Side-chain swaps in an antibody Fv directed at an HPt domain

The site on this HPt domain-containing protein from Monoglobus pectinilyticus posed a problem of mixed chemistry. Its helices and loops placed aromatic and aliphatic groups among charged and amide side chains, so a binder had to cover nonpolar surface while accommodating polar neighbors.

Target sequence: MTIIEFWDELGIDKDEVSARFVGNMDLAAKCTMKYIDDNTFNELQTAMAEQNYSGIEIAAHTLKGVAGNLGFSEIQKIGQRMVDNVRANIYDSLDEDFEKLKIEQKKVCELAKQL

Starting Fv: VH: EVQLQESGPSLVKPSQTLSLTCSVTGDEMYLHMWSWIRKFPGNKLEYMGYIAILDVAIYHPSLKSRISITRDTSKNQHYLQLSSVTTEDTATYYCANYALSYWGEGTLVTVSA VL: DIVLTQSPATLSVTPGDSVSLSCRASQSVEDTLHWYQQKSHESPRLLIKYVPTLESGIPSRFSGSGSGTDFTLSINSVETEDFGMYFCQQADEDTFTFGGGTKLEIK

Computed backbone of the complex, before any changes:
Amino acid sequence: MTIIEFWDELGIDKDEVSARFVGNMDLAAKCTMKYIDDNTFNELQTAMAEQNYSGIEIAAHTLKGVAGNLGFSEIQKIGQRMVDNVRANIYDSLDEDFEKLKIEQKKVCELAKQL
Amino acid sequence: EVQLQESGPSLVKPSQTLSLTCSVTGDEMYLHMWSWIRKFPGNKLEYMGYIAILDVAIYHPSLKSRISITRDTSKNQHYLQLSSVTTEDTATYYCANYALSYWGEGTLVTVSA
Amino acid sequence: DIVLTQSPATLSVTPGDSVSLSCRASQSVEDTLHWYQQKSHESPRLLIKYVPTLESGIPSRFSGSGSGTDFTLSINSVETEDFGMYFCQQADEDTFTFGGGTKLEIK
Repeated sequence: MTIIEFWDELGIDKDEVSARFVGNMDLAAKCTMKYIDDNTFNELQTAMAEQNYSGIEIAAHTLKGVAGNLGFSEIQKIGQRMVDNVRANIYDSLDEDFEKLKIEQKKVCELAKQL
Repeated sequence: EVQLQESGPSLVKPSQTLSLTCSVTGDEMYLHMWSWIRKFPGNKLEYMGYIAILDVAIYHPSLKSRISITRDTSKNQHYLQLSSVTTEDTATYYCANYALSYWGEGTLVTVSA
Repeated sequence: DIVLTQSPATLSVTPGDSVSLSCRASQSVEDTLHWYQQKSHESPRLLIKYVPTLESGIPSRFSGSGSGTDFTLSINSVETEDFGMYFCQQADEDTFTFGGGTKLEIK
């Protein structure tokens, strides 16, 4: 599967992500494959289990940034909402957001394995 | 607006490691891709390499054995290390974004005994 | 490495003249060729990307053309602020390369 086919399957804005990589499709694919092994999602999962709100903010902030650069707009959106809520001391929606985030994370990582 | 600033020693002895810091201000930078370029005496530009998201780094083949580009997103900084320098590494060093549309001011590094 | 050869090395002109600067690649870079200006005591400045596309804020007197291996930067009616160094750069491979530069100076 090519990086272009990967973007098409996920409905990612190809022009936006391609511009971010200055048209370097091999680099885009390499970074996307590295996302599978990135530890940030696991750090977020650990912070959620421990109710470590500072750790949740740090990991969610990192995850939204990485996801945003790769075109994973739903992960970016959920990550941003978790950051905003932790900064506002609002914790009651974090579990629901994390469950949605797990679904999106699994979807993008399973497809990225086919690159 | 994005601003980049190089910092580090202006004088390095042969065989030592040249270490430079690029500090980025004025934007969220922690996931952008960043480049190092140098300009030799005589106005020759050399692209040294870049660091992409998730710390994917790509280097000019002639430098690959002695160059390292790394990043600390918590400090909005990225770093150049060039080992085993010689007088031929005397140059003005620039940091820039990957697309080379934003450049730092440059810092002259002289390698001399 | 893709070698970019710029010519002439120096171009002496009077303000108001129109000029063309040449960049030749040792192999095809398709449309991934960019142009930079560097004035004395300044950092390089992106002028043109992907051969003909002007960067935001660059005057329309600058234009780029060519494809494959032969590229031209044109300046219509040179102004005094245009004097300095001009570099082409290829982005077809992971390791970018620059041309040797053309110095545009006042006659």

The structures and all effects on binding described here were predicted by computation, and none was measured. Binder residues carry H: or L: for the heavy or light chain, numbered sequentially along each, and target residues have no prefix.

At the start, CDR-H2 lay against Leu27, Cys31, Lys34, Val66 and their neighbors, CDR-H1 reached His61 and Gly65, and H:Tyr98 of CDR-H3 covered Phe21 and Val22. Each trial was made on, and compared with, the working design, the best obtained up to that point.

In trial 1, H:Met29Gln left predicted binding unchanged. Neither side chain held a steady contact from this CDR-H1 position, although the adjacent H:Tyr30 gained a backbone hydrogen bond to Asn69. Methionine was retained.

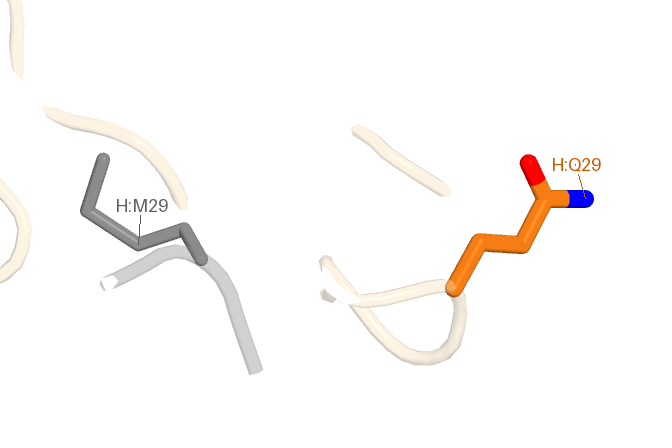
H:Met29Gln, with no target residue near enough to draw; close-ups show old side chains in gray, new ones in orange and target residues in blue. In every panel, a dashed line is a polar contact in that particular model; the discussion ignores those that don't recur across predictions.

In trial 2, H:Ala52Asn + H:Ile58Val + L:Asp94Glu was predicted to be strongly deleterious. The Fv could no longer be placed reliably, so its new contacts were unknown. H:Ala52 had rested on Leu27, H:Ile58 had grazed Lys30, and L:Asp94 had hydrogen-bonded to Asn24. A polar amide beside Leu27 may have been costly, but the swaps were not separated.

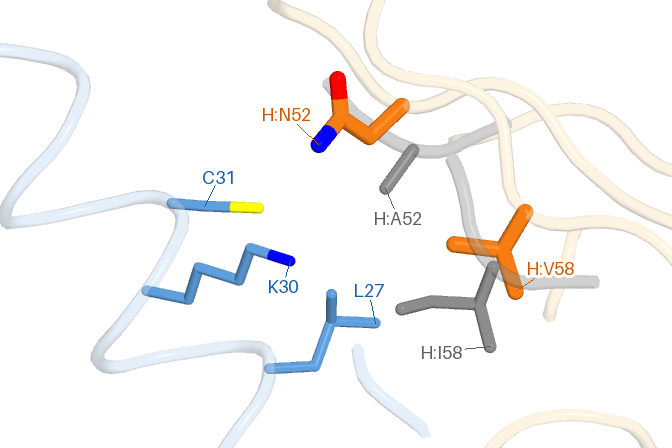
H:Ala52Asn and H:Ile58Val with Leu27, Lys30 and Cys31.

Trial 3, H:His32Tyr + H:Met33Phe, improved predicted binding. H:Tyr32 brushed Gly65 and Asn69, whereas histidine had made no lasting contact. H:Phe33 kept methionine's contact with Phe21 but not that with Leu27. Pairing of the phenyl rings plausibly helped, though neither swap could be credited alone. Both entered the working design.

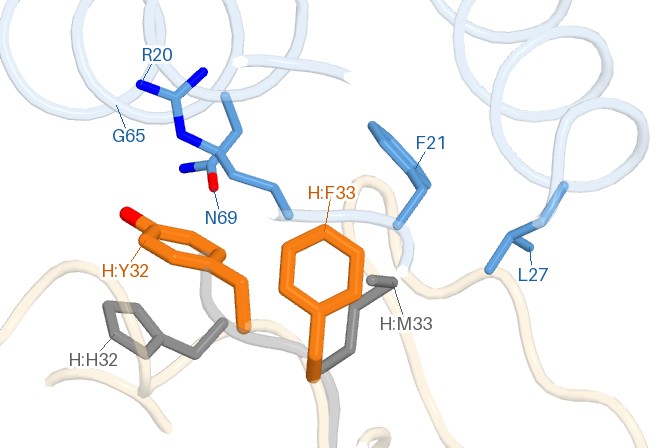
H:His32Tyr and H:Met33Phe with Arg20, Phe21, Leu27, Gly65 and Asn69.

H:Tyr50Ile + H:Ile53Trp, in trial 4, was computed to be highly unfavorable, and no dependable binding geometry emerged. H:Tyr50 had lain on Leu27, and H:Ile53 among Cys31, Asn69 and Leu70. An indole may have been too large for the latter space, or the loss of the tyrosine may have mattered.

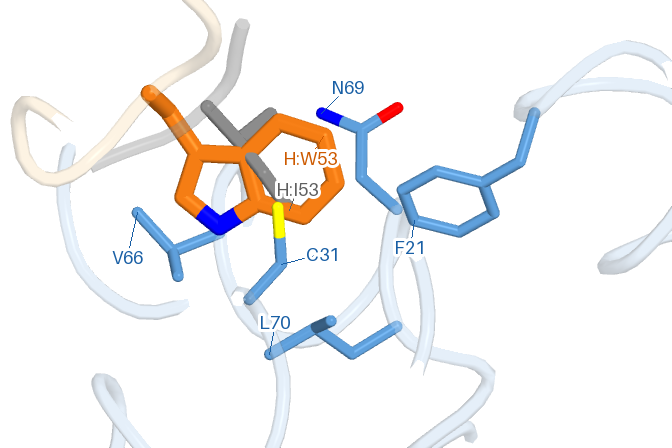
H:Ile53Trp with Phe21, Cys31, Val66, Asn69 and Leu70.

With H:Tyr32Thr, trial 5 was predicted to bind more weakly. The light contacts with Gly65 and Asn69 disappeared, and H:Tyr98 lost its contact with Leu27. The ring may have supported the surrounding loops in a way that the short, branched threonine could not.

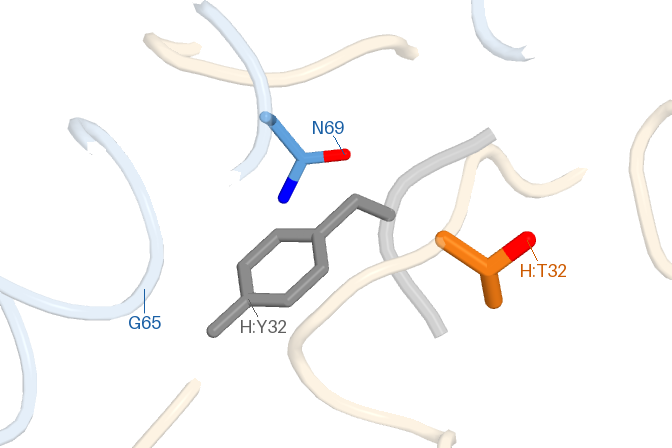
H:Tyr32Thr with Gly65 and Asn69.

In trial 6, H:Phe33Tyr reduced predicted binding. The ring still met Phe21 and now reached Asn69, while H:Met29 gained Gly68 and Asn69. These added contacts did not explain the decline; one possibility was the cost of burying a hydroxyl without a good partner.

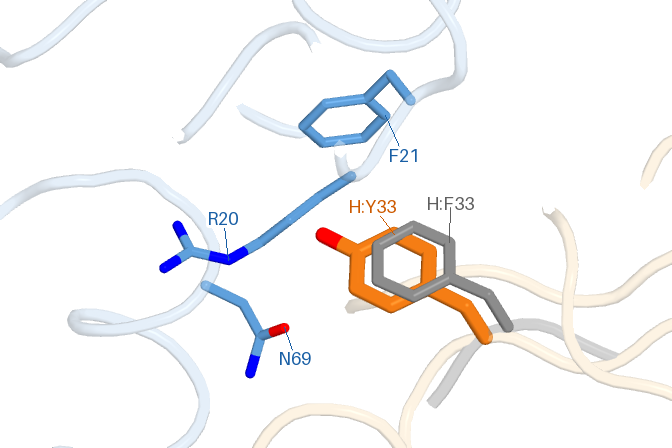
H:Phe33Tyr with Arg20, Phe21 and Asn69.

Trial 7, H:Ile58Asp, was predicted to be beneficial. Isoleucine had only skimmed Lys30, and aspartate made no persistent contact, so direct interactions did not account for the gain. A carboxylate may have suited an exposed position near Lys30 and Lys34 better than a hydrocarbon did. The swap was carried forward.

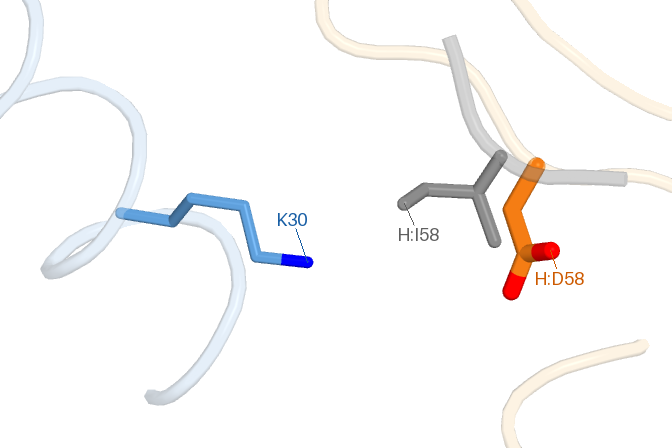
H:Ile58Asp with Lys30.

L:Asp94Ser was predicted to be neutral in trial 8. This CDR-L3 aspartate no longer held its original hydrogen bond to Asn24, and serine touched that residue only lightly, so little was apparently at stake. The swap was not adopted.

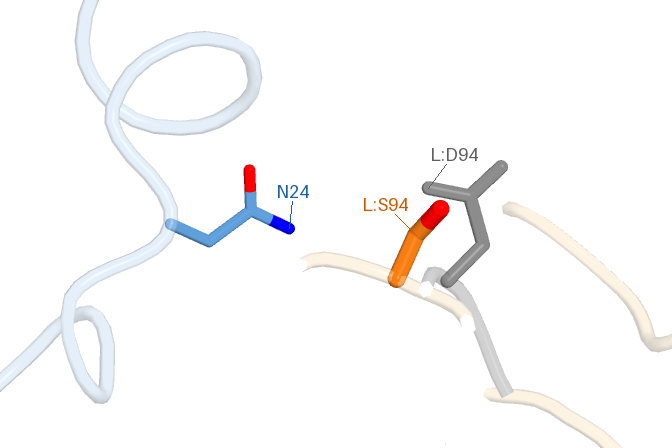
L:Asp94Ser with Asn24.

In trial 9, H:Tyr32Phe + H:Leu54Gln + H:Ala99Ile greatly reduced predicted binding. H:Phe32 settled on Gly65 and Val66, and H:Ile99 on Val22. H:Gln54 reached Cys31 and hydrogen-bonded to Asp38, but gave up leucine's packing against Tyr35 and Val66 and its backbone bond to Lys34. Trading nonpolar burial for a polar bond was a plausible cause, although the other swaps may have contributed.

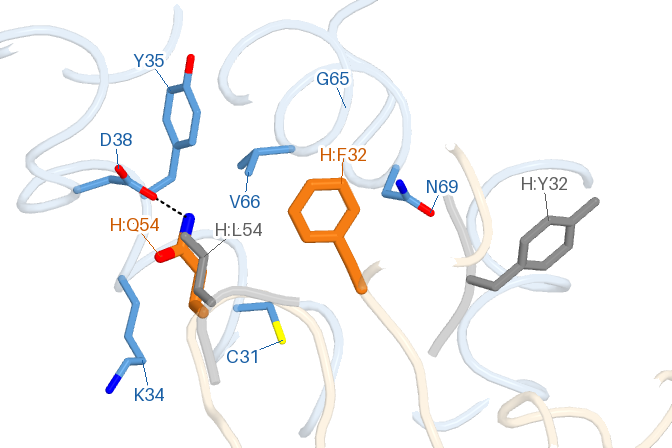
H:Leu54Gln and H:Tyr32Phe with Cys31, Lys34, Tyr35, Asp38, Gly65, Val66 and Asn69.

Trial 10, H:Ile53Tyr + H:Tyr98Leu, was predicted to bind far more weakly. H:Tyr53 extended to Lys34, Tyr35 and Asp38, hydrogen-bonding to the last. The binder shifted, H:Ala52 left Leu27, and H:Leu54 lost Tyr35 and its backbone bond to Lys34. H:Leu98 preserved the nonpolar contacts but not the bond to Asn24. The larger ring at H:53 seemed to displace its neighbors, though its effect was not isolated.

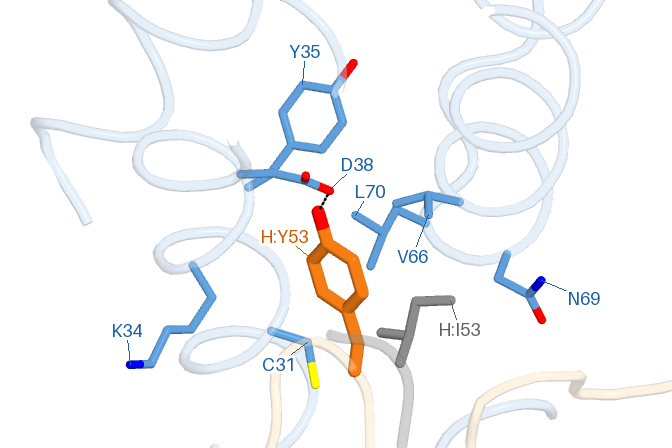
H:Ile53Tyr with Cys31, Lys34, Tyr35, Asp38, Val66, Asn69 and Leu70.

H:Leu31Ile + H:Ile53Ser + H:Tyr98Trp, in trial 11, was computed to be strongly unfavorable. H:Ile31 lost leucine's faint contacts with Gly65 and Asn69. H:Ser53 kept Cys31 and hydrogen-bonded to Asn69 but no longer covered Val66, while H:Trp98 lay against Asn24 without bonding to it. Serine may have underfilled a space suited to isoleucine, but no replacement at H:53 was tested alone.

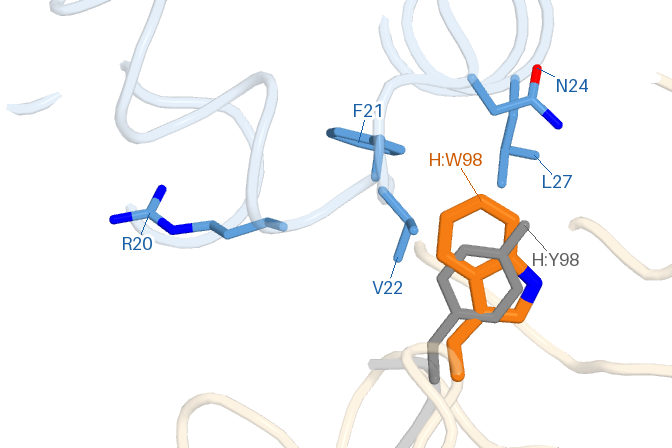
H:Tyr98Trp with Arg20, Phe21, Val22, Asn24 and Leu27.

With H:Ala52Leu, trial 12 was predicted to bind more tightly. Alanine had reached only Leu27, whereas leucine also met Phe21 and Cys31, and nearby H:Phe33 gained Arg20. Filling this nonpolar patch apparently outweighed the loss of hydrogen bonds from H:Tyr98 to Asn24 and from the H:Leu54 backbone to Lys34. Leucine joined the working design.

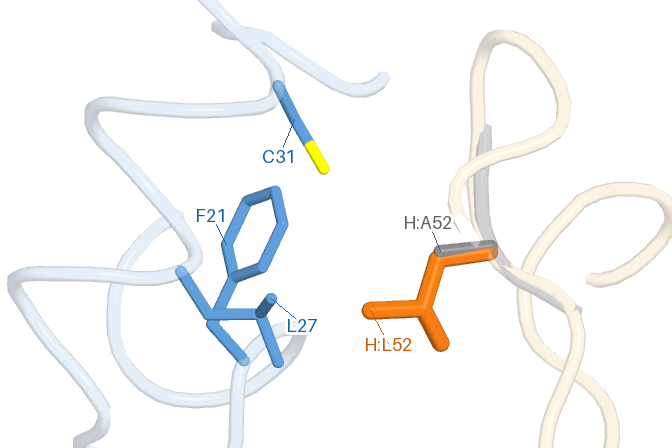
H:Ala52Leu with Phe21, Leu27 and Cys31.

Trial 13 repeated H:Met29Gln on this background, and predicted binding was unchanged. Glutamine merely grazed Asn69, consistent with a peripheral position, and methionine stayed.

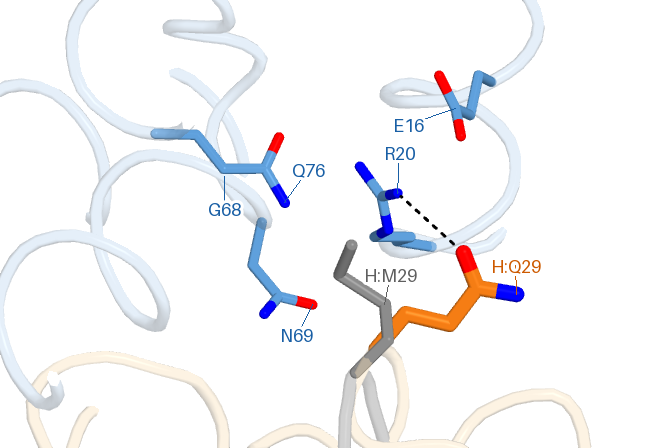
H:Met29Gln with Glu16, Arg20, Gly68, Asn69 and Gln76.

In trial 14, H:Phe33Thr + H:Leu54Phe was predicted to be deleterious. H:Thr33 lost Arg20 and Phe21 and kept only a trace of contact with Asn69. H:Phe54 added Cys31 and Leu70 to leucine's contacts, and H:Glu28 formed a salt bridge with Lys64. These gains seemingly failed to offset the removal of a ring from Phe21.

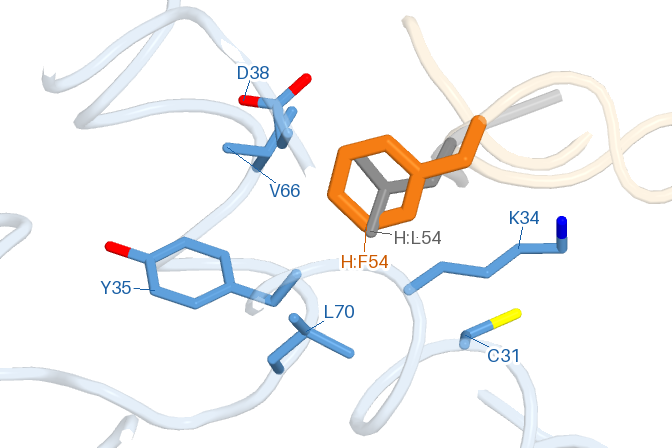
H:Leu54Phe with Cys31, Lys34, Tyr35, Asp38, Val66 and Leu70.

L:Glu30Gly, in trial 15, was predicted to be neutral. This CDR-L1 position did not steadily engage the target with either residue, and glutamate was retained.

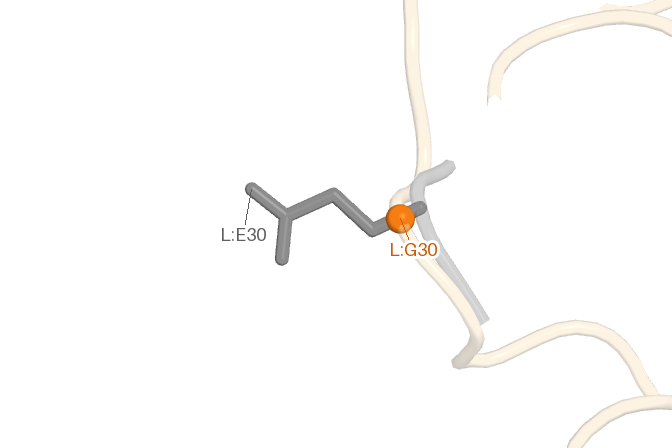
L:Glu30Gly, with no target residue near enough to draw.

In trial 16, H:Phe33Leu + H:Tyr50Phe reduced predicted binding. H:Leu33 still touched Arg20 and Phe21 but lost Asn69, and H:Phe50 remained on Leu27. A flat ring may have fitted H:33 better than a branched chain, although the missing hydroxyl at H:50 could also have mattered.

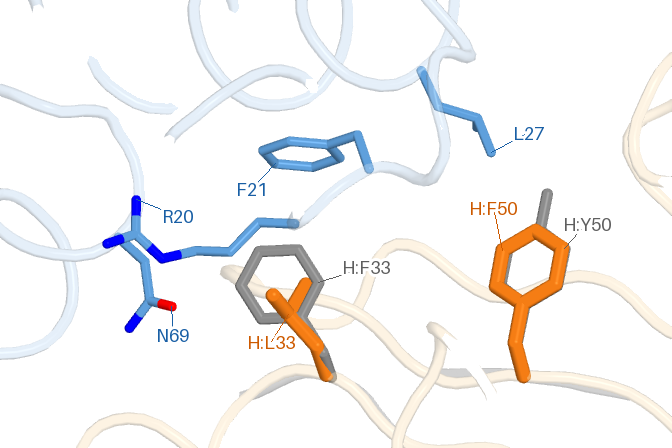
H:Phe33Leu and H:Tyr50Phe with Arg20, Phe21, Leu27 and Asn69.

Trial 17, H:Leu54Phe alone, left predicted binding unchanged and was not adopted. The ring again added Cys31 and Leu70, while H:Ile53 lost Asn69. The position evidently accepted either hydrophobic residue, which pointed to H:Phe33Thr as the liability in trial 14.

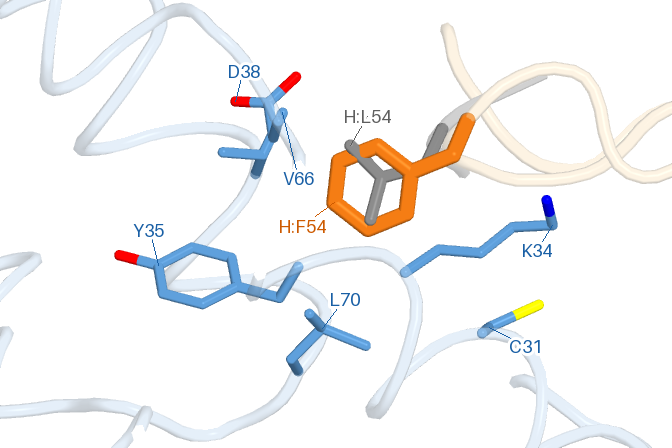
H:Leu54Phe with Cys31, Lys34, Tyr35, Asp38, Val66 and Leu70.

In trial 18, H:Leu31Lys + H:Leu54Phe + L:Asp94Ser improved predicted binding. H:Lys31 made a backbone hydrogen bond with Arg20, where leucine had lacked a stable contact. H:Phe54 matched leucine's contacts, and L:Ser94 rested on Leu27. H:Tyr30 gained Gly68 and Gln76, while H:Tyr32 exchanged contact with Gly65 for a backbone bond to Asn69. Because the latter two swaps had been individually neutral, a reseating of CDR-H1 by lysine was plausible, but a joint effect was not excluded. All three were kept.

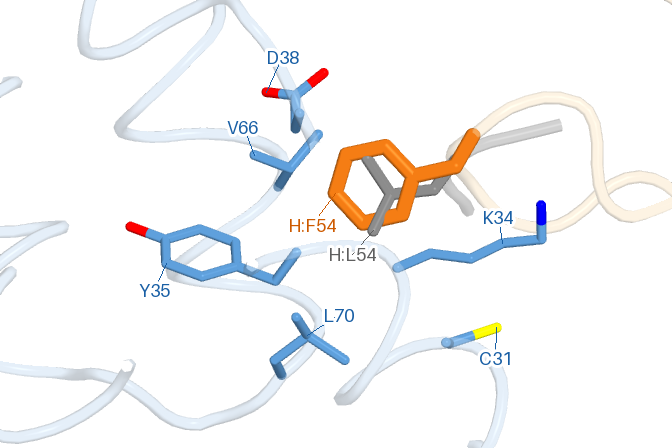
H:Leu54Phe with Cys31, Lys34, Tyr35, Asp38, Val66 and Leu70.

This design was the best overall. It carried H:Leu31Lys + H:His32Tyr + H:Met33Phe + H:Ala52Leu + H:Leu54Phe + H:Ile58Asp + L:Asp94Ser and was predicted to bind far more tightly than the starting Fv, with a confidently modelled interface.

Final Fv: VH: EVQLQESGPSLVKPSQTLSLTCSVTGDEMYKYFWSWIRKFPGNKLEYMGYILIFDVADYHPSLKSRISITRDTSKNQHYLQLSSVTTEDTATYYCANYALSYWGEGTLVTVSA VL: DIVLTQSPATLSVTPGDSVSLSCRASQSVEDTLHWYQQKSHESPRLLIKYVPTLESGIPSRFSGSGSGTDFTLSINSVETEDFGMYFCQQADESTFTFGGGTKLEIK

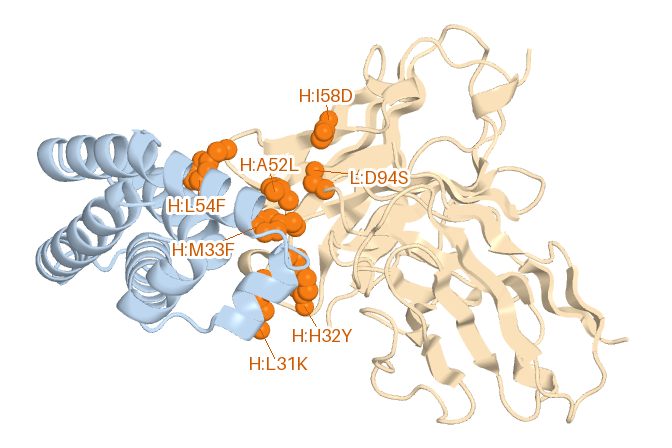
The final complex, with the target in pale blue, the binder in pale orange and side chains differing from the start as orange spheres.

Overall, the predictions favored a nonpolar heavy-chain surface fitted around Phe21, Leu27, Cys31 and Val66. They preferred phenylalanine at H:33 against Phe21, leucine at H:52 across Phe21, Leu27 and Cys31, and leucine or phenylalanine at H:54 against Lys34, Tyr35 and Val66. Isoleucine at H:53 and tyrosines at H:50 and H:98 were best left in place, although their replacements were tested only in combination. Around this core, the favored design had tyrosine at H:32, aspartate at H:58 and backbone hydrogen bonds from CDR-H1 to Arg20 and Asn69, while H:29 and L:30 tolerated the swaps tried. The predictions argued against threonine at H:32, a hydroxyl or a smaller side chain at H:33 and, less certainly, large size changes at H:53 or polar amides at H:52 and H:54. Extra contacts or hydrogen bonds did not by themselves ensure tighter predicted binding.